# Editing a nanobody against 8-oxo-dGTP diphosphatase

The target is a bacterial 8-oxo-dGTP diphosphatase, an enzyme that breaks down an oxidized nucleotide before it can enter DNA.

Target sequence: MIHVSAAIIKKETGEILICQRGAGGVCEYLWEFPGGKLEPGETSEECLLRECREELGIEIMVQELFAQTTYAYPEITIAFSFFRAKLIQGEPKAEVHESIKWVLPVELKFYEFCPADVAVVERLLVNQ

Starting nanobody: QVQLQESGGGLVQAGGSLRLSCAVSGSTVSSTILGWYRQAPGKQREFVASITRLGYTNYRDSVKGRFTISRDNAKNTVYLQMNSLKPEDTAVYYCNAILSIEGDIIIAYGYWGQGTQVTVSS

Predicted complex (target, then binder):
């Protein structure tokens, strides 16, 4: 089982950052919240700070845990932890993603998300 | 124990139609999201369609206008109406259900059916 942390990153406008996966895989061109696999000895906060710097070129402040999901993909089961976060500095760049967008919570309904992210999106749509 | 049961697959000629059904049983928690994925031999499983408890739908671009997803919340059942079928729609179709528990945080689990074969002949 692999452990992944992801961040629901909000900026001052109330917009949330979403990222589109590239070609290949079960989540081809589906949308997700940014994050990555925990490295040995790494906390979820350290993982999110590192992944956001590497993949997006931004600094975030990690806040509370929002959701946990577990999904079996064809080759592996992945446990996800989703944290609220705030953008502190930088403008995100699509270094590894097909596309990235800032969207209001109500706009999330226009995007198709990876299976692991869908329950998180549903809660954000209802509670925002 | 949570179970997903797909039905409605089969062999059909190109241009034909099929309706898939999937019922979620064995849980007191209503599904939040129901969906369909498919997998052709030698390919990865891919998204086809999804529908939320509130009725919001999404589709893979290649099936938009041909496939329609719907759900019956009272029966915890999802349907996929597939029209104008093409040979490239040939695959095993898997039902996916997401069951969640609301609290201080969301806890969610994804469940998959065993799959139903759809074969579209030229």
């Amino acid at each position: 089982m692999i452990h992944v942390s992801a961040a629901i990153i909000k900026k001052e406008t109330g917009e949330i950052l979403i990222c589109q996966r590239g070609a290949g895989g079960v989540c081809e061109y589906l949308w997700e919240f940014p994050g990555g696999k925990l490295e040995p000895g790494e906390t979820s906060e350290e993982c999110l700070l590192r992944e956001c710097r590497e993949e997006l070129g931004i600094e975030i402040m990690v806040q509370e845990l929002f959701a946990q999901t577990t999904y079996a993909y064809p080759e592996i089961t992945i446990a996800f932890s989703f944290f609220r976060a705030k953008l502190i500095q930088g403008e995100p760049k699509a270094e590894v993603h097909e596309s990235i967008k800032w969207v209001l919570p109500v706009e999330l309904k226009f995007y198709e998300f990876c299976p692991a992210d869908v329950a998180v999106v549903e809660r954000l749509l209802v509670n925002q | 124990q949570v179970q997903l049961q797909e039905s409605g697959g089969g062999l059909v000629q190109a241009g034909g139609s099929l309706r898939l059904s999937c019922a979620v049983s064995g849980s007191t928690v209503s599904s939040t999201i129901l969906g369909w994925y498919r997998q052709a031999p030698g390919k990865q499983r891919e998204f086809v369609a999804s529908i939320t408890r509130l009725g919001y739908t999404n589709y893979r671009d290649s099936v938009k206008g041909r496939f329609t997803i719907s759900r019956d919340n009272a029966k915890n059942t999802v349907y996929l109406q597939m029209n104008s079928l093409k040979p490239e729609d040939t695959a095993v179709y898997y039902c996916n259900a997401i069951l969640s528990i609301e609290g201080d945080i969301i806890i969610a689990y994804g469940y998959w059916g065993q799959g139903t074969q759809v074969t579209v002949s030229s």

The site combines an exposed strand around target Q68 and T70, a helical face carrying V118, E122 and R123, and loops bearing V26 and E112. The nanobody's CDR3 pairs with the strand, backbone to backbone, while its other loops and framework meet the rest. Numbering runs sequentially along each chain, without an antibody scheme.

Every structure and outcome here is computed, not measured in an experiment. Each round edits the reference, meaning the best nanobody so far.

## Round 1: T32V/I33R/I98S/G103L

In CDR1, T32 grazes target E122 and I33 rests on target V118. In CDR3, I98 lies against target Y71, and G103's backbone hydrogen-bonds to target R123. With these four edits, does the nanobody hold on any differently?

Prediction: Yes, it loses much of its hold, and no reliable pose emerges. Replacing two greasy side chains with polar ones may spoil the packing, though any of the edits could be responsible.

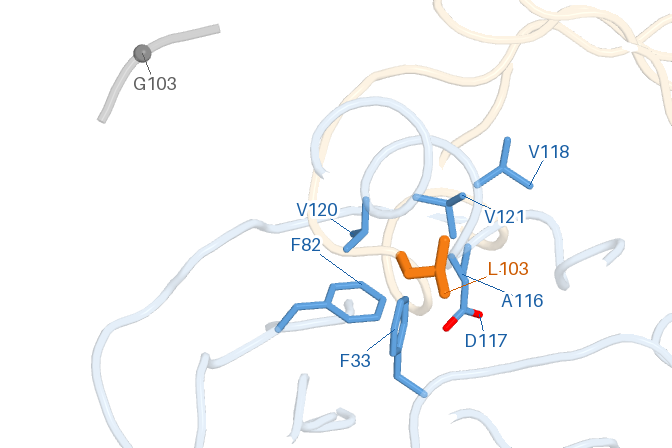
G103L is overlaid on the earlier pose with target A116, D117 and V118, with old side chains gray, new ones orange and target residues blue. These views use one predicted model apiece and draw its polar contacts as dashes; only those that persist from model to model count as bonds in the text.

## Round 2: S100M/I107Q

In CDR3, S100 makes no lasting contact and I107 only brushes target Q68. True or false: this pair changes binding very little.

Prediction: False; binding improves, and this becomes the reference. M100 settles on target A119, Q107 hydrogen-bonds to target Q68, and the nanobody's R53 gains a salt bridge with target E122. Methionine plausibly suits the small nonpolar patch and glutamine its polar neighbor, but their contributions cannot be separated.

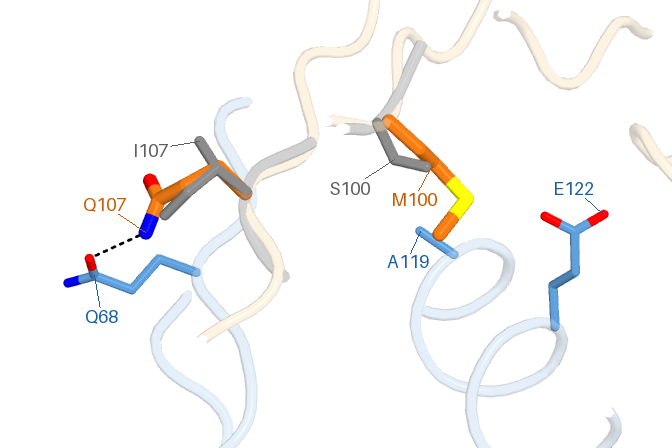
S100M and I107Q are shown with target Q68, A119 and E122.

## Round 3: I33L/Y59R/E102N/I106N

I33 now touches target V118, A119 and E122, while CDR2's Y59 skims target E112. E102 forms a salt bridge with target R123. I106 pairs with the backbone of target F66 and Q68 and leans on F66, A67 and R123. Do these edits undermine what the reference does well?

Prediction: Yes, severely, leaving no dependable pose. Losing a charge pair and a hydrophobic anchor together is a possible cause.

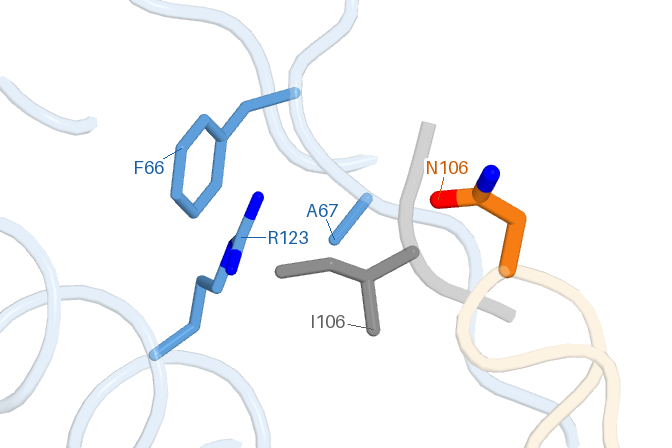
I106N is superimposed on the earlier pose beside target F66, A67 and R123.

## Round 4: E102L/I105E/I106V

These edits change E102, the partner of target R123, and two strand residues: I105, which covers target L65 and A67, and I106, which lies on target F66, A67 and R123. Does the variant enhance binding?

Prediction: No, it greatly reduces binding, and the complex cannot be placed with confidence. The salt bridge is no longer possible, and glutamate is probably a poor match for the nonpolar surface under position 105.

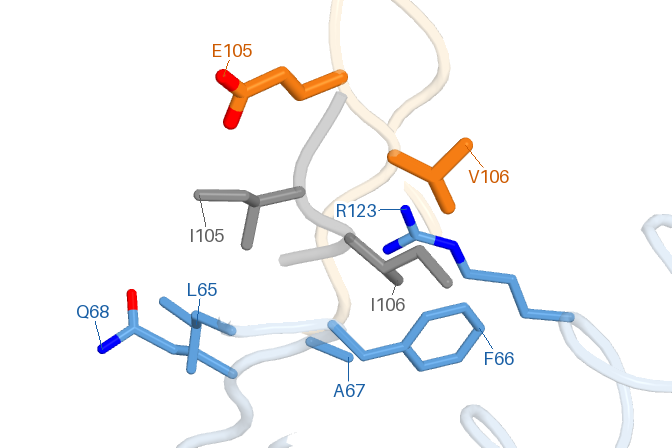
I106V and I105E appear with target L65, F66, A67, Q68 and R123.

## Round 5: I33V/Y59K/G110I

I33 sits on the target helix at V118, A119 and E122, and Y59 hardly reaches target E112. CDR3's G110 offers only backbone bonding to target T70. Do these edits leave binding better or worse?

Prediction: Better, and all three carry forward. I110 keeps the backbone pairing and nestles among target T69, Y71, P115 and A116. V33 retains target V118 and E122, K59 has no stable partner, and the nanobody's S50 and N58 gain hydrogen bonds to target E112. Filling the largely nonpolar space between strand and helix likely helps, although G110I is not tested alone.

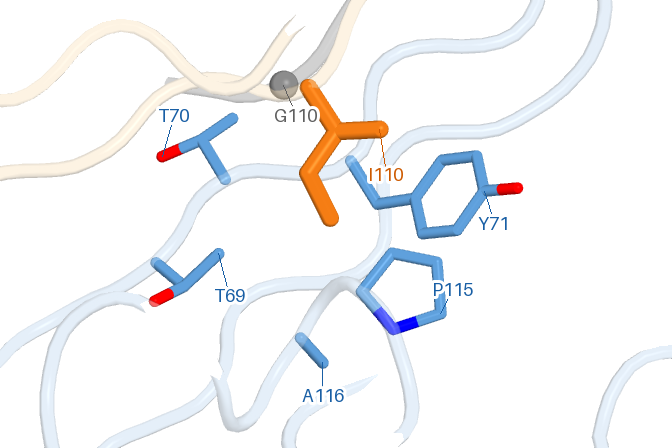
G110I is shown among target T69, T70, Y71, P115 and A116.

## Round 6: G103T/I105V/A108L

G103 starts out bonded to target R123, and I105 covers target L65 and A67. A108 pairs with the backbone of target Q68 and T70 and touches T69. If we swap in these edits, does the hold change?

Prediction: Yes, it weakens sharply, with no trustworthy pose. The CDR3 loop may need glycine's flexibility at 103, or leucine may crowd the strand.

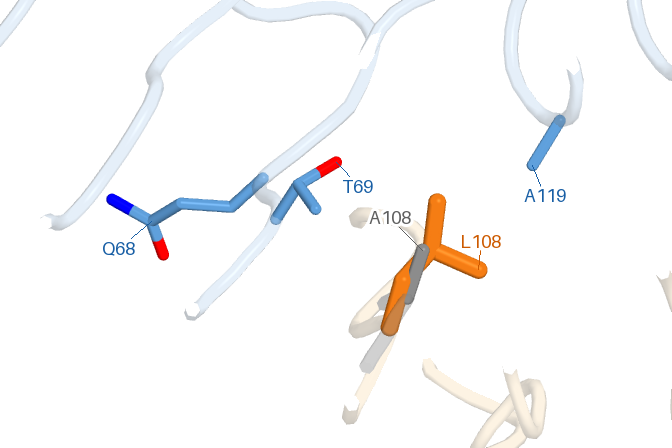
A108L is shown near target Q68, T69 and A119.

## Round 7: R53M/L54V/D104E/I106H

In CDR2, R53 forms a salt bridge with target E122, and L54 grazes target E122, L125 and V126. D104 brushes target F66 and R123, while I106 pairs with the strand and touches target A67 and R123. True or false: these edits make little difference.

Prediction: False; binding deteriorates greatly. H106 preserves the pairing and E104 stays peripheral, but M53 and V54 make no lasting contact. The nanobody's S50 and N58 also lose their bonds to target E112, suggesting that a loosened CDR2 is the main cost.

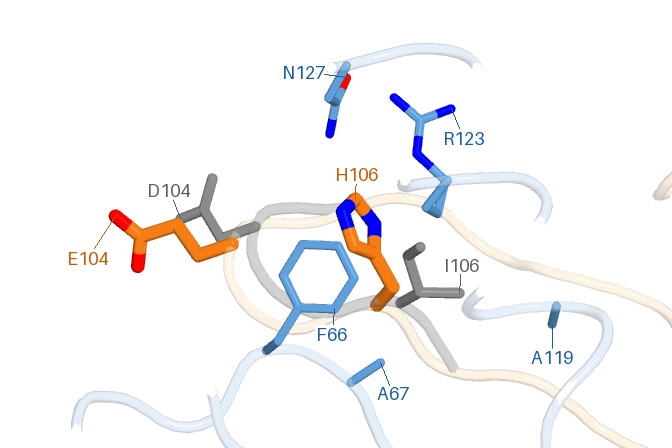
I106H and D104E are shown with target F66, A67, A119 and R123.

## Round 8: I105V/A108L

I105 lies over target L65 and A67, and A108 sits against target T69, bonded to the backbone on either side. Does this pair undermine the reference?

Prediction: Yes, substantially. V105 keeps its contacts and adds target Q68. L108 reaches target A119 but loses the backbone bond to T70, and CDR2's polar links to target E112 and E122 disappear. Leucine may fit awkwardly here. A pose does survive, which implicates G103T in its loss in round 6.

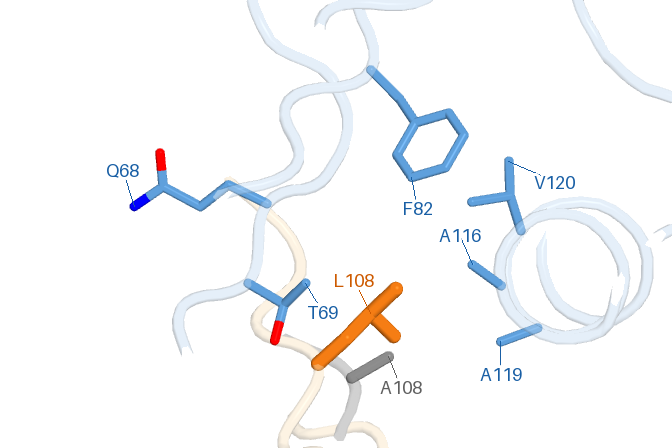
A108L is shown with target Q68, T69, F82, A116, A119 and V120.

## Round 9: A108L/I110G

A108 touches target T69 within the paired strand, while I110 fills the space among target T69, Y71, P115 and A116. Does this variant enhance binding?

Prediction: No, binding falls a long way. Both positions keep their backbone bonds, and L108 rests on target T69 and A119. Glycine gives up all of I110's packing, however, and the nanobody's N58 loses its bond to target E112. The vacated space by target Y71 probably matters.

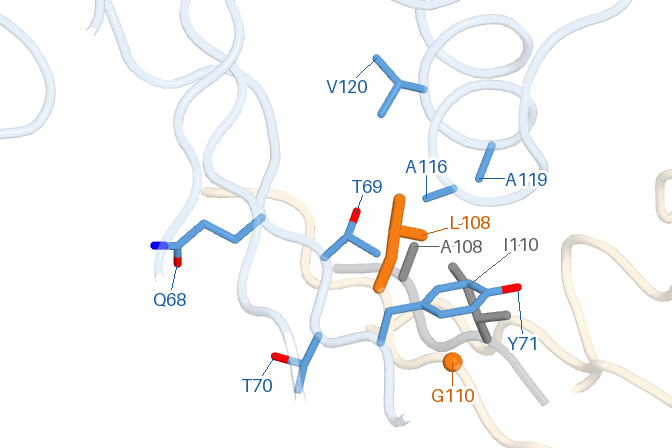
A108L and I110G are shown with target T69, T70, Y71, A116 and A119.

## Round 10: T32L/A108L

T32 has no regular partner on the target, and A108 pairs with target Q68 and T70 while touching T69. Is binding better or worse with these edits?

Prediction: Neither; it looks about equal, so the reference stays. L108 now lies against target T69, Y71 and A116, bonded to the backbone of T70. The nanobody's N58 trades its bond to target E112 for bonds to the backbone of K109 and Y111. L32 still has no steady contact, so the contacts do not explain its role.

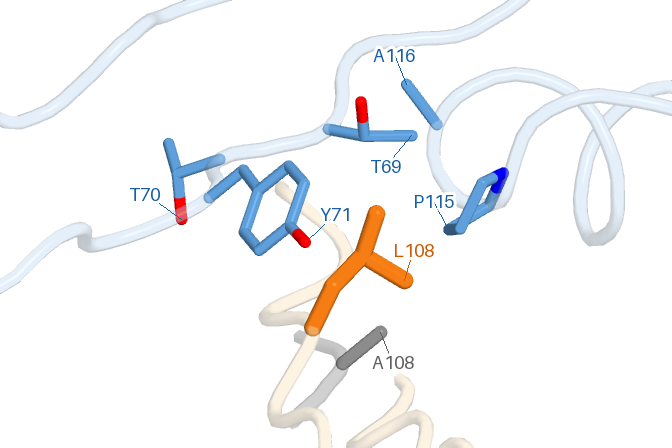
A108L is shown with target T69, Y71, P115 and A116, with the old nanobody overlaid on the new pose.

## Round 11: Y56Q/N58I/N96F/A108Y

Y56 leans on target K109, N58 hydrogen-bonds to target E112, N96 skims target P115, and A108 sits against target T69. Does the nanobody grip differently after these edits?

Prediction: Yes, far more weakly, and no convincing pose remains. Isoleucine cannot make asparagine's side-chain hydrogen bond, and tyrosine may be too bulky at 108, but no single cause stands out.

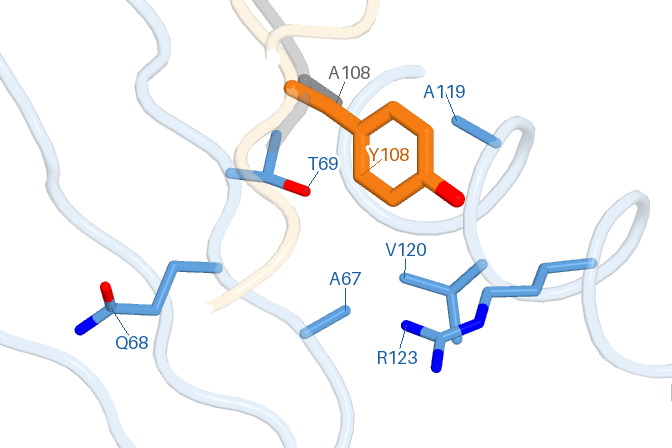
A108Y is shown with target Q68, T69, A119, V120 and R123.

## Round 12: L54Y/N58Q/E102S/I110V

L54 lightly touches the target helix around L125, N58 bonds to target E112, E102 pairs with target R123, and I110 fills the space by target Y71. True or false: binding barely changes.

Prediction: False; it declines steeply. Y54 only grazes target E122, Q58 bonds to the backbone of target K109, and S102 scarcely reaches target R123. V110 keeps target Y71 and P115 and adds a backbone bond to A72, but leaves T69 and A116. With R53's salt bridge also gone, several losses probably add up.

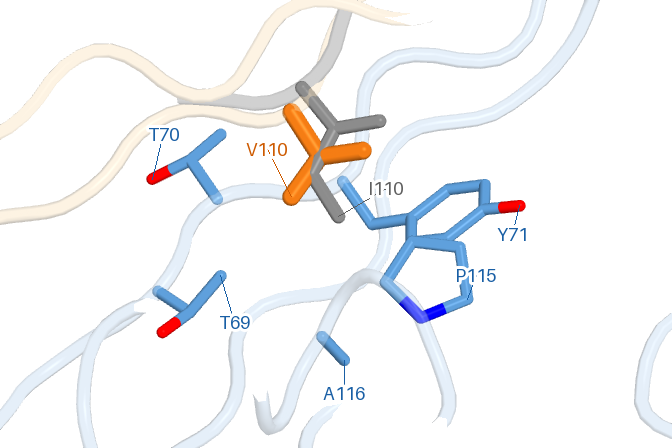
I110V is shown among target T69, T70, Y71, P115 and A116.

## Round 13: T32L/I105V/A108L/I110G

T32 has no stable contact, I105 covers target L65 and A67, A108 touches target T69, and I110 occupies the space by target Y71 and A116. Does this combination undermine the reference?

Prediction: No, it builds on it and becomes the new reference. CDR3 slides two residues along the target strand. L108 pairs with target T70 and A72 and takes over the packing on Y71 and A116, while G110 only brushes Y71. V105 moves onto target Q68 and T69, and L54 settles on target E122.

The edits seem to depend on one another, since the pairs in rounds 8 to 10 bring no predicted gain. L32 remains without a steady partner, yet accompanies both moves of L108 toward target Y71, hinting at an indirect effect.

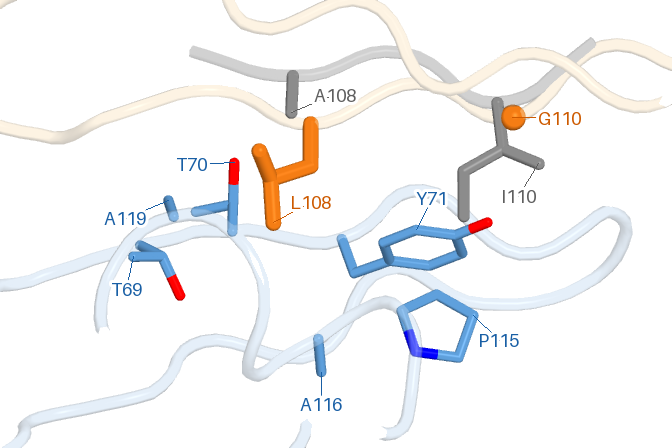
A108L and I110G are shown with target T70, Y71, P115 and A116, with the old nanobody superimposed on the new pose.

## Round 14: Y56M/I106Q

Y56 rests on target K109 and L125. I106 now pairs with target Q68 and T70 and lies against T69 and A119. Do these edits enhance binding?

Prediction: No, they reduce it drastically, and the pose becomes unreliable. Glutamine may be too polar between strand and helix, and methionine lacks tyrosine's broad, flat face.

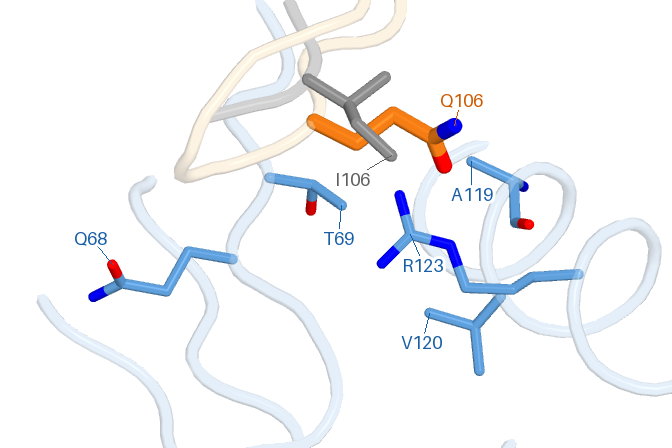
I106Q is overlaid on the earlier pose near target Q68, T69 and A119.

## Round 15: N58D/E102N/D104E

N58 bonds to the backbone of target K109 and touches E112. E102 now sits near the like-charged target E122, and D104 brushes target Q68. Is binding better or worse after these edits?

Prediction: Much worse, with no credible pose. Aspartate at 58 cannot donate the side-chain hydrogen bond and puts negative charge beside target E112, which may outweigh any relief from neutralizing E102.

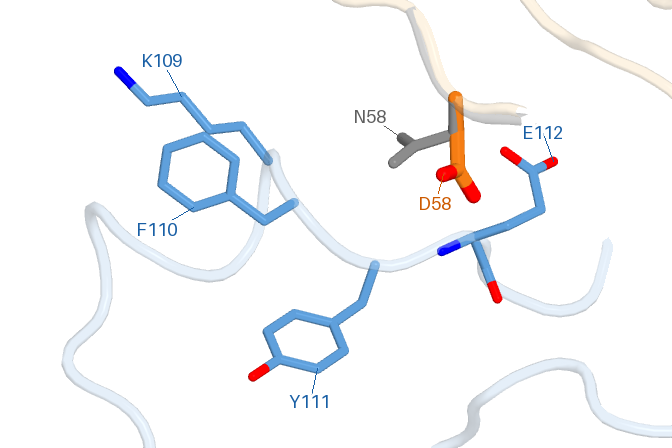
N58D is placed on the earlier pose beside target K109, F110, Y111 and E112.

## Round 16: S50A/L54I/L108R/G110T

S50 hydrogen-bonds to target E112, and L54 covers target E122, L125 and V126. L108 pairs with the strand and lies on target Y71 and A116, while G110 grazes Y71. Do these edits alter the hold?

Prediction: Yes, it drops sharply, and no pose is well supported. Alanine lacks the bonding hydroxyl, and arginine brings charge into a nonpolar space; either could contribute.

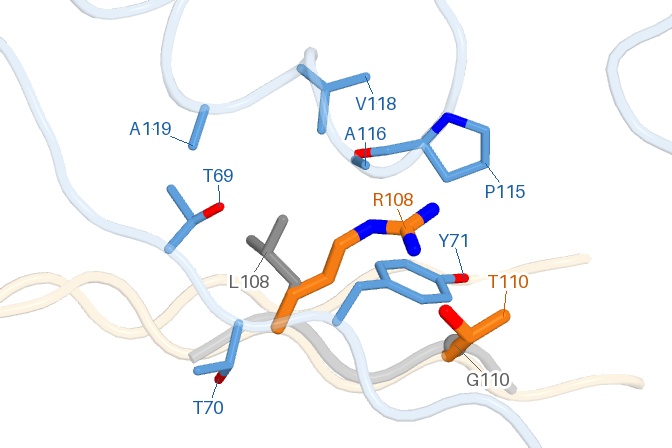
L108R and G110T are overlaid on the earlier pose with target T70, Y71, P115 and A116.

## What this target wants from a binder

The best design comes from round 13 and is predicted to bind far better than the start, with a confidently modelled interface. It carries T32L/I33V/Y59K/S100M/I105V/I107Q/A108L, with position 110 back to glycine.

Final nanobody: QVQLQESGGGLVQAGGSLRLSCAVSGSTVSSLVLGWYRQAPGKQREFVASITRLGYTNKRDSVKGRFTISRDNAKNTVYLQMNSLKPEDTAVYYCNAILMIEGDVIQLYGYWGQGTQVTVSS

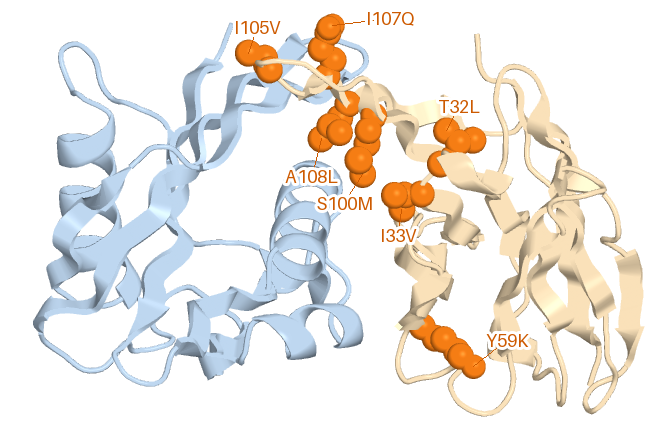
The final complex shows the target in pale blue, the nanobody in pale orange and the changed side chains as orange spheres.

The predictions favor a CDR3 that pairs with the backbone of target Q68, T70 and A72 and turns hydrophobic side chains toward the helix. The nanobody's I106 covers target T69 and A119, while I98 and M100 cover target P115, V118 and A119. The space by target Y71 and A116 appears to want a branched aliphatic residue, supplied by I110 or, after the slide, L108.

In CDR2, the models favor R53's positive charge opposite target E122, hydrogen-bond donors at 50 and 58 near target E112 and the K109 backbone, and L54 and Y56 against target L125.

They disfavor designs with polar or charged side chains at the hydrophobic CDR3 anchors, added negative charge by target E112, or a replacement for G103. These cautions all come from combined edits, and position 108 shows how strongly a side chain's predicted value depends on the edits around it.